The antibody Fv described here covers a surface formed by one face of a helix and the neighboring loops, where arginines and lysines lie among hydrophobic side chains. This surface belongs to the cytotoxic translational repressor of a toxin-antitoxin stability system from Desulfovibrionaceae, and the sequence shown may be one domain of that protein.

Target sequence: MTFSPKAKKQKTKLPARIAERLDALRIKIEATGPIQSNILHFGRLQGWPGETYHGHLNKGRPTYVVIWQVEKDSVQVVEVIYAGTHEKAPY

Starting design: VH: EVQLVQSGAEVKKPGSSVKVSCKASGYTFRSSTISWVRQAPGQGLEWMGEILVFYGISYYAQKFQGRVTITADESTSTAYMELSSLRSEDTAVYYCAREIMEEDNLDYWGQGTLVTVSS VL: NFMLTQPHSVSESPGKTVTISCTRSSGSIGDNFVQWYQQRPGSAPTTVIYRNDERPSGVPDRFSGSIDSSSNSASLTISGLKTEDEADYYCQSASSTDEDLVFGGGTKLTVL

Here is the predicted structure of the unmutated complex.
Amino acid sequence: MTFSPKAKKQKTKLPARIAERLDALRIKIEATGPIQSNILHFGRLQGWPGETYHGHLNKGRPTYVVIWQVEKDSVQVVEVIYAGTHEKAPY
Amino acid sequence: EVQLVQSGAEVKKPGSSVKVSCKASGYTFRSSTISWVRQAPGQGLEWMGEILVFYGISYYAQKFQGRVTITADESTSTAYMELSSLRSEDTAVYYCAREIMEEDNLDYWGQGTLVTVSS
Amino acid sequence: NFMLTQPHSVSESPGKTVTISCTRSSGSIGDNFVQWYQQRPGSAPTTVIYRNDERPSGVPDRFSGSIDSSSNSASLTISGLKTEDEADYYCQSASSTDEDLVFGGGTKLTVL
């Protein structure tokens, strides 16, 4: 599982607790796949290419969200494409 | 029916440790946060910390950082709180409480565990 | 972090209305949900209000909650007071970034 160049930079700016949760989520996705129905507000993004999923990393304000995408025709290649505030999320 | 059942009362000497258990039933344990809240005699509620069971990550109130360890065992649906280097001011009732992340509320509480620290 | 300040005690007669305040010392009261818990002697707390103004199932509609951004406070209002309402009441909120929970100091409600 990888981070896009944008998401990698975004991760360096996350609050420490949020970055820690993102790392834990990455490990779970690597172990059990991209469907993580127990994460807060987990869902598939309609109208996005391929299998694109999102979830919240916290309940407070600002709310931090993560978007990850499965490479087309490759269920073993998962990329985080966004890690930042809900306000600035591309959806 | 959601239940949180805690281990029984304990009497401890200063400098020792205590480990309180909190067994959850009636819901999907890994989808919750378990908070630990204590109440000294005649005093208010004091948040000690929590475990986000899904992530396996614990957070602690600054006052307890370095003395408290909060863990969970998903296979038994049980959370644990261990408090070390006990002092007489740690005498309190210790509660576990469930937080469902979408609800933002401690909606079910254990019955409480009295921990008495005396010489 | 921040504090939640409640009056130490309030009292009122059966059938009357009481309001318990909860003032946040820093950060906005509106940034995190406020919960209210009732605790009777010898019992664990139970939720009477969550998410500022919502009642759990089984809590009478004479319990209501509100927030006021201008005073940076939350309020629990209990109308039609009954002797069974005699209890300690705690407000609770969270820090915005770290989500650490913070309880108010508690208010002892006496119904005379």
């Amino acid at each position: 599982m990888t981070f896009s160049p944008k998401a990698k930079k975004q991760k360096t700016k996350l609050p420490a607790r949020i970055a820690e949760r993102l790392d834990a989520l990455r490990i779970k996705i690597e172990a059990t796949g991209p469907i993580q129905s127990n994460i807060l507000h987990f869902g598939r993004l309609q109208g996005w290419p391929g299998e694109t999923y999102h979830g919240h990393l916290n309940k407070g304000r600002p709310t931090y969200v993560v978007i990850w995408q499965v490479e087309k025709d490759s269920v073993q290649v998962v990329e985080v494409i966004y890690a930042g505030t809900h306000e600035k999320a591309p959806y | 029916e959601v239940q949180l059942v805690q281990s029984g009362a304990e009497v401890k000497k200063p400098g020792s440790s205590v480990k309180v258990s909190c067994k959850a039933s009636g819901y999907t344990f890994r989808s919750s946060t378990i908070s630990w809240v204590r109440q000294a005699p005649g005093q208010g509620l004091e948040w000690m910390g929590e475990i986000l069971v899904f992530y396996g990550i614990s957070y602690y109130a600054q006052k307890f950082q370095g003395r408290v360890t909060i863990t969970a065992d998903e296979s038994t649906s049980t959370a644990y709180m261990e408090l070390s280097s006990l002092r007489s001011e740690d005498t309190a009732v210790y509660y576990c409480a469930r937080e469902i992340m979408e609800e933002d509320n401690l909606d079910y509480w254990g019955q409480g565990t009295l921990v008495t620290v005396s010489s | 972090n921040f504090m939640l300040t409640q009056p130490h005690s309030v009292s009122e007669s059966p059938g009357k209305t009481v309001t318990i305040s909860c003032t946040r010392s820093s950060g906005s009261i509106g940034d995190n949900f406020v919960q209210w818990y009732q605790q009777r002697p010898g019992s664990a707390p139970t939720t009477v209000i969550y998410r500022n103004d919502e009642r759990p199932s089984g809590v009478p509609d004479r319990f209501s909650g509100s927030i006021d951004s201008s005073s940076n406070s939350a309020s629990l209002t209990i109308s039609g007071l009954k002797t069974e309402d005699e209890a300690d009441y705690y407000c609770q909120s969270a820090s915005s970034t770290d989500e650490d929970l913070v309880f108010g100091g508690g208010t002892k409600l006496t119904v005379l």

All complexes are modeled, and all binding outcomes are predicted from them rather than measured. Binder residues are labeled heavy or light and numbered sequentially along each chain, not by an antibody scheme.

Trial 1 applies heavy E102Y/D104K to CDR-H3 of the starting design, where heavy E102 rests against target L40 and heavy D104 forms a salt bridge with target K59. The pair seems to diminish predicted affinity greatly and is dropped. The variant cannot be placed reliably on the target, so its contacts are unknown. A lysine facing target K59 would plausibly turn attraction into repulsion, but neither edit is tested alone.

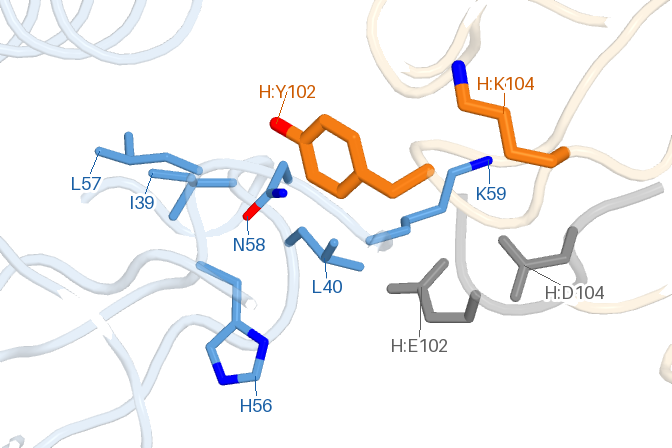
Heavy E102Y/D104K laid onto the earlier pose near target L40 and K59, with old side chains gray, new ones orange and target residues blue. The close-ups each come from a single predicted structure, whose polar contacts are dashed; the text follows the consensus of the predictions, so the two can differ.

Trial 2 makes heavy Y55F in CDR-H2, where the tyrosine lies against target R21 and A24. The predicted outcome is a gain of affinity, and the variant becomes the running best. Phenylalanine keeps these contacts and adds target I39 and L57, while light T97 loses contact with target P15. Removing the hydroxyl may let the ring settle more closely among nonpolar side chains.

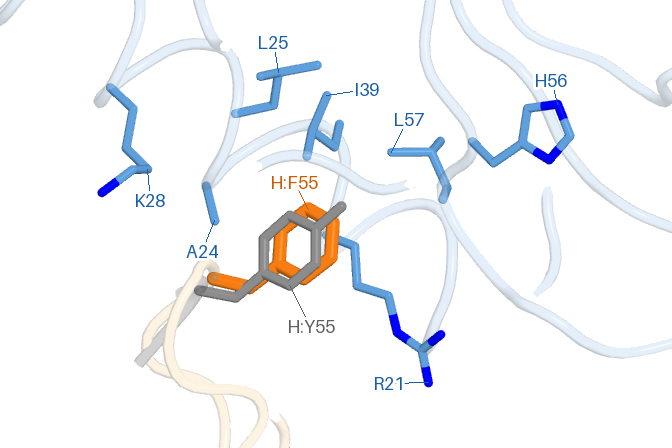
Heavy Y55F with target R21, A24, I39 and L57.

Trial 3 introduces heavy R30S/E103G. Heavy R30, in CDR-H1, leans on target N38, whereas heavy E103, in CDR-H3, has no steady partner. The predicted change in binding is an increase, and both edits are carried forward. The serine hydrogen-bonds to target N38, and the glycine makes no lasting contact. The new bond, less positive charge near target K28 or a more flexible loop could each contribute.

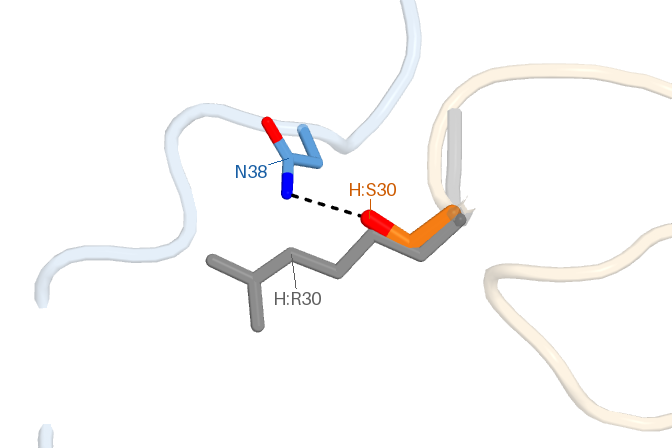
Heavy R30S beside target N38.

Trial 4 tests heavy I57L in CDR-H2, where isoleucine packs against target E20 and R21. If this edit is made, binding is expected to be comparable, so the running best stands. Leucine meets the same residues, as might be expected of an equally large hydrophobic side chain that differs only in branching.

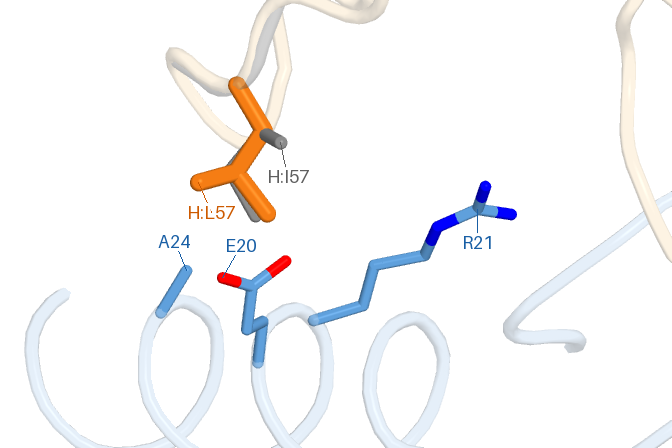
Heavy I57L with target E20, R21 and A24.

Trial 5 makes light D98I in CDR-L3, where aspartate lies against target R17 and hydrogen-bonds to it through the backbone. With this edit, the modeled complex stays about as stable as before, and aspartate is retained. Isoleucine preserves both interactions, presumably because neither requires a carboxylate. Light E99 loses its hydrogen bonds to the backbone of target K59 and G60 without evident net cost.

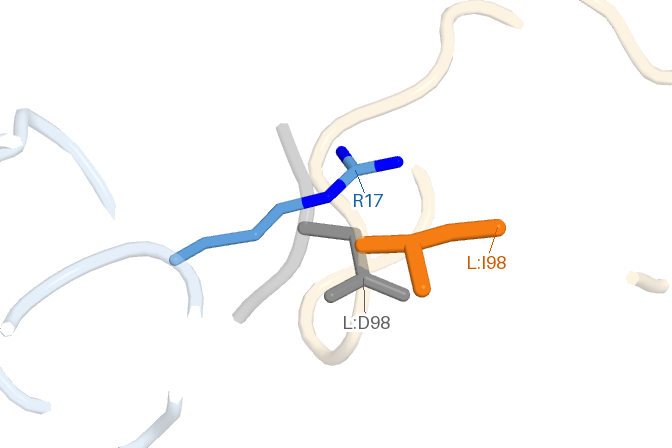
Light D98I beside target R17.

Trial 6 introduces heavy Y59E in CDR-H2, where tyrosine packs against target R17 and R21 and hydrogen-bonds to the latter. The edit is predicted to make the Fv a looser binder than the running best and is set aside. Glutamate still touches target R17 and forms salt bridges with both arginines. These apparently do not make up for the ring, which offers arginine a broad face and costs less to remove from water.

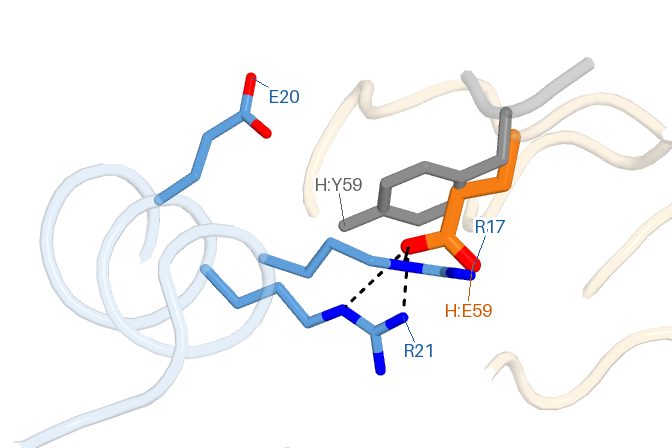
Heavy Y59E with target R17, E20 and R21.

Trial 7 tests heavy F55E, replacing the ring that contacts target R21, A24, I39 and L57. The edit seems to diminish computed affinity sharply and is not kept. No dependable binding geometry emerges. Although target R21 is close, the rest of this patch is nonpolar, and burying a carboxylate there is probably costly.

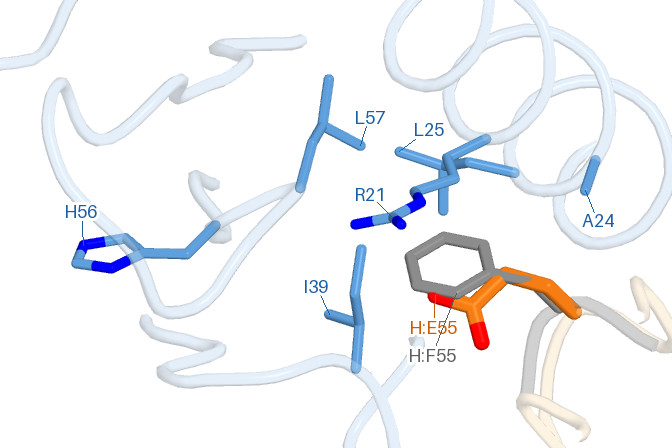
Heavy F55E with target R21, A24, I39 and L57.

Trial 8 makes heavy F55Y, returning a hydroxyl to that same ring. The prediction is essentially no change in affinity, and phenylalanine stays. Tyrosine contacts target R21, A24 and L57 but not I39. Read alongside trial 2, this suggests that either aromatic residue fits and that the advantage of phenylalanine is uncertain or depends on the surrounding sequence.

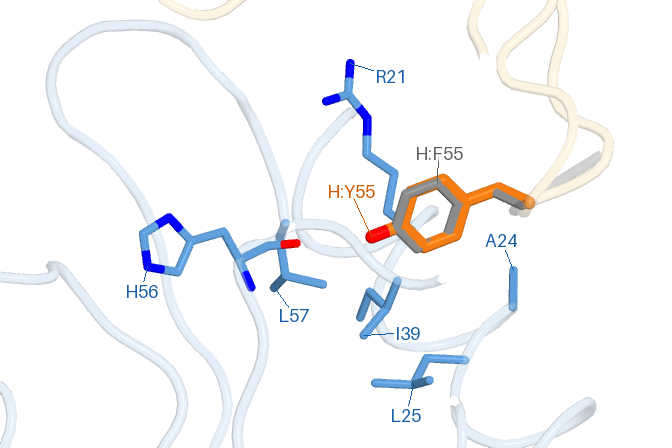
Heavy F55Y with target R21, A24, I39 and L57.

Trial 9 places light S96M in CDR-L3, where serine only grazes target R61. The computed change in binding is negligible, and the running best is unchanged. Methionine also just brushes that arginine, so the longer side chain appears to find nothing more to grip at this edge of the interface.

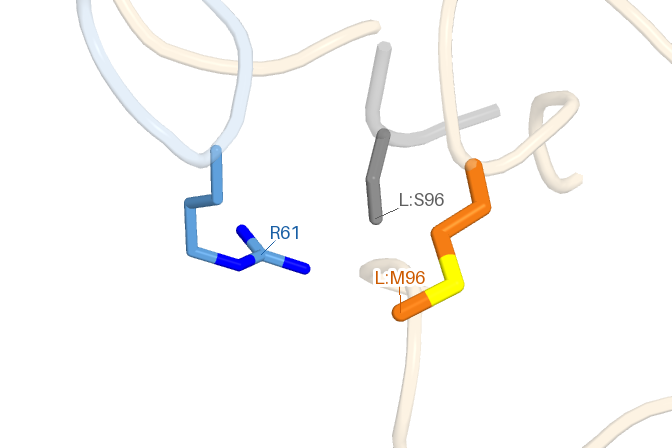
Light S96M beside target R61.

Trial 10 introduces light F33D/E99K. Light F33, in CDR-L1, has no persistent target contact. Light E99, in CDR-L3, forms a salt bridge with target R21, rests on target N58 and hydrogen-bonds to the backbone of target K59 and G60. If both edits are made, binding is expected to be better, and this variant becomes the running best. The aspartate has no steady partner, and the lysine only skims target K59 and G60. Elsewhere, heavy E74 in the framework gains a salt bridge with target K28, and heavy S30 loses its hydrogen bond to target N38. These contacts do not readily explain the gain, and neither edit can be credited alone.

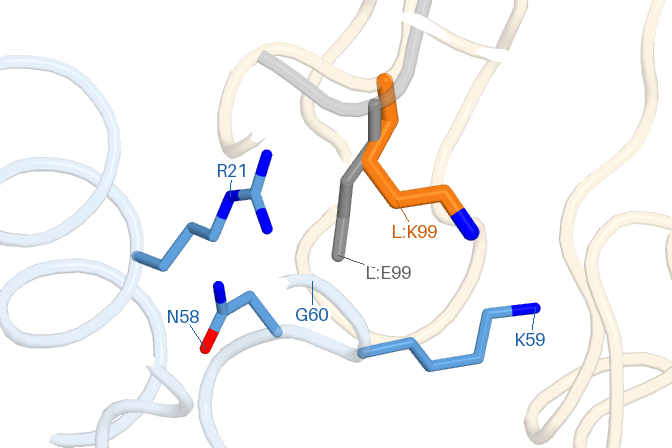
Light E99K with target R21, N58, K59 and G60.

Trial 11 repeats heavy Y59E on the new running best, in which tyrosine still lies against target R17 and R21 and hydrogen-bonds to the latter. Owing to this edit, the modeled complex weakens greatly, and tyrosine is retained. Glutamate again forms salt bridges with both arginines but now packs against neither. Heavy I100 also loses its backbone hydrogen bond to target K59, and contacts around target N38 rearrange. In both backgrounds, charge pairing seems a poor substitute for the ring.

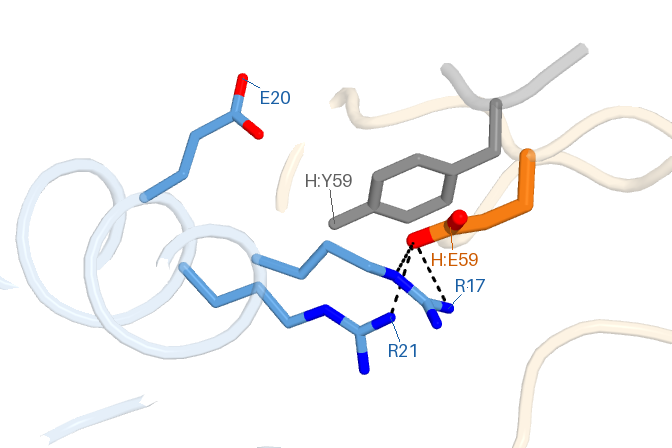
Heavy Y59E near target R17, E20 and R21.

Trial 12 combines heavy F54T/light D98E. Heavy F54, in CDR-H2, sits among target L25, K28, Q36, N38 and I39, with a backbone hydrogen bond to K28. Light D98 now has a salt bridge to target R17 in addition to its earlier contacts. The pair is predicted to make the Fv a far looser binder than the running best and is discarded. The variant has no trustworthy placement. Threonine is probably too small to fill the space left by the ring, although the longer glutamate could also contribute.

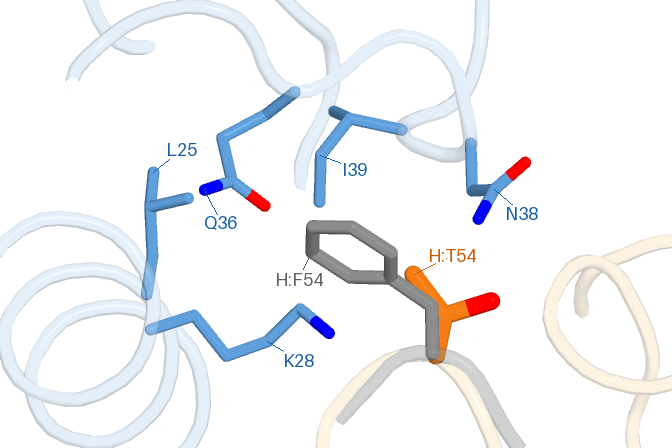
Heavy F54T with target L25, K28, Q36, N38 and I39.

Trial 13 tests heavy I57F at the isoleucine lying against target E20 and R21. The edit seems to diminish predicted affinity greatly, and isoleucine stays. Phenylalanine keeps those contacts and reaches target A24, and contacts appear elsewhere, including a hydrogen bond from heavy Y59 to target E20. However, heavy F54 parts from target Q36, and heavy E74 loses its salt bridge with target K28. Since leucine is tolerated, the bulkier ring may shift how the Fv sits on the helix.

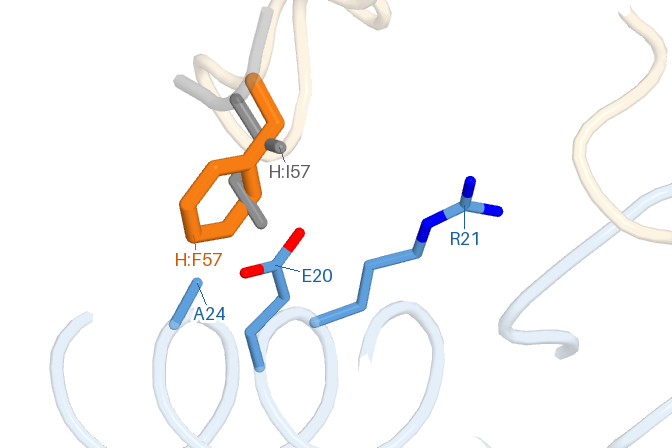
Heavy I57F with target E20, R21 and A24.

Trial 14 applies heavy Y59T/E99K, replacing the tyrosine on target R17 and R21 and the CDR-H3 glutamate that forms a salt bridge with target K59. The predicted outcome is a large loss of affinity, and neither edit is kept. The modeled arrangement is too uncertain to assign contacts. Lost ring packing and repulsion from target K59 are both plausible causes and cannot be separated here.

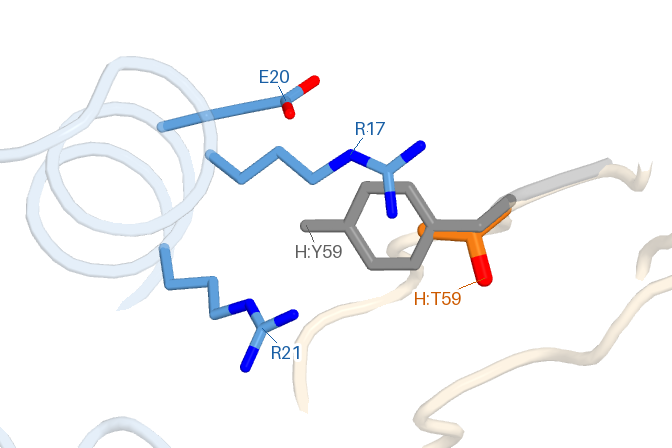
Heavy Y59T laid onto the earlier pose, with target R17, E20 and R21.

Trial 15 makes heavy Y59D, again at the tyrosine against target R17 and R21. The predicted change in binding is a large decrease, leaving the running best in place. No reliable complex is obtained. Aspartate lacks the ring, like glutamate, and its shorter reach may also make the arginines harder to engage.

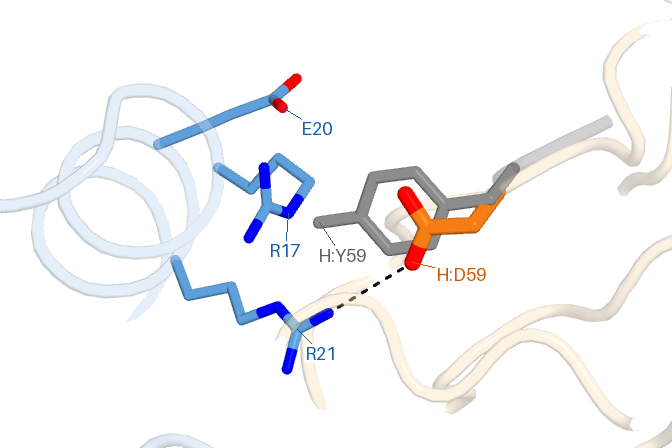
Heavy Y59D with target R17, E20 and R21.

Trial 16 introduces heavy F54R where phenylalanine contacts target L25, K28, Q36, N38 and I39. If this edit is made, binding is expected to be far poorer, so phenylalanine remains. The position of the variant on the target is unresolved. Arginine would probably bring positive charge close to target K28 while matching target L25 and I39 poorly.

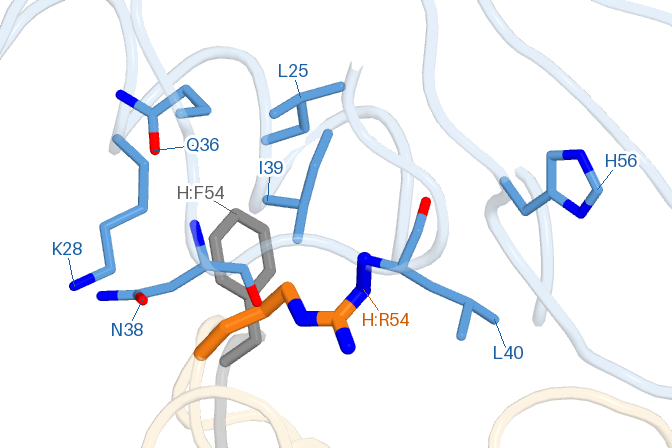
Heavy F54R with target L25, K28, Q36, N38 and I39.

The best design overall is that of trial 10, carrying heavy R30S/Y55F/E103G and light F33D/E99K. It is predicted to bind far better than the starting design, and its interface is modeled with moderate confidence.

Final design: VH: EVQLVQSGAEVKKPGSSVKVSCKASGYTFSSSTISWVRQAPGQGLEWMGEILVFFGISYYAQKFQGRVTITADESTSTAYMELSSLRSEDTAVYYCAREIMEGDNLDYWGQGTLVTVSS VL: NFMLTQPHSVSESPGKTVTISCTRSSGSIGDNDVQWYQQRPGSAPTTVIYRNDERPSGVPDRFSGSIDSSSNSASLTISGLKTEDEADYYCQSASSTDKDLVFGGGTKLTVL

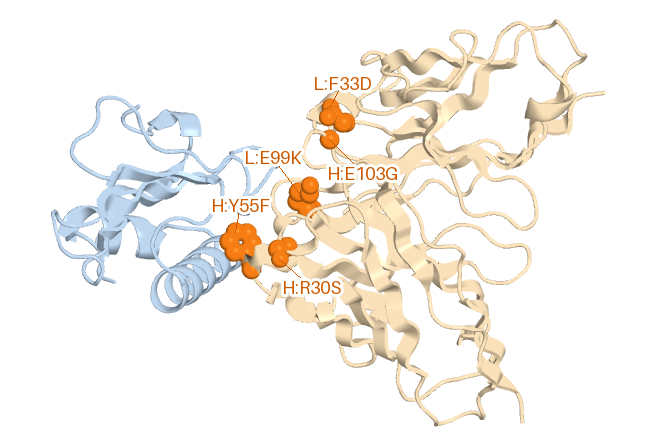
The whole final complex, with the target pale blue, the binder pale orange and side chains that differ from the start as orange spheres.

Against this target, the predictions favor an aromatic CDR-H2 laid across the helix and adjoining loops. They prefer phenylalanine at heavy 54 against target L25, K28 and I39, phenylalanine or perhaps equally tyrosine at heavy 55 against target R21, A24 and L57, and tyrosine at heavy 59 against target R17 and R21. Heavy 57 suits a medium aliphatic residue, either isoleucine or leucine. Around this core, the best model pairs heavy E99 with target K59, heavy E74 with target K28, and light D98 and D100 with target R17, although light 98 accepts isoleucine in an earlier background. Heavy R30S/E103G and light F33D/E99K are supported only as pairs.

The predictions disfavor charged replacements for the rings at heavy 54, 55 and 59, even where new salt bridges form, as well as a bulky ring at heavy 57. Lysine at heavy 99 or 104, facing target K59, and threonine at heavy 54 or 59 also look unfavorable, though that evidence comes only from combined edits. Basic as this surface is, the models favor acidic residues around the aromatic core and not in place of it.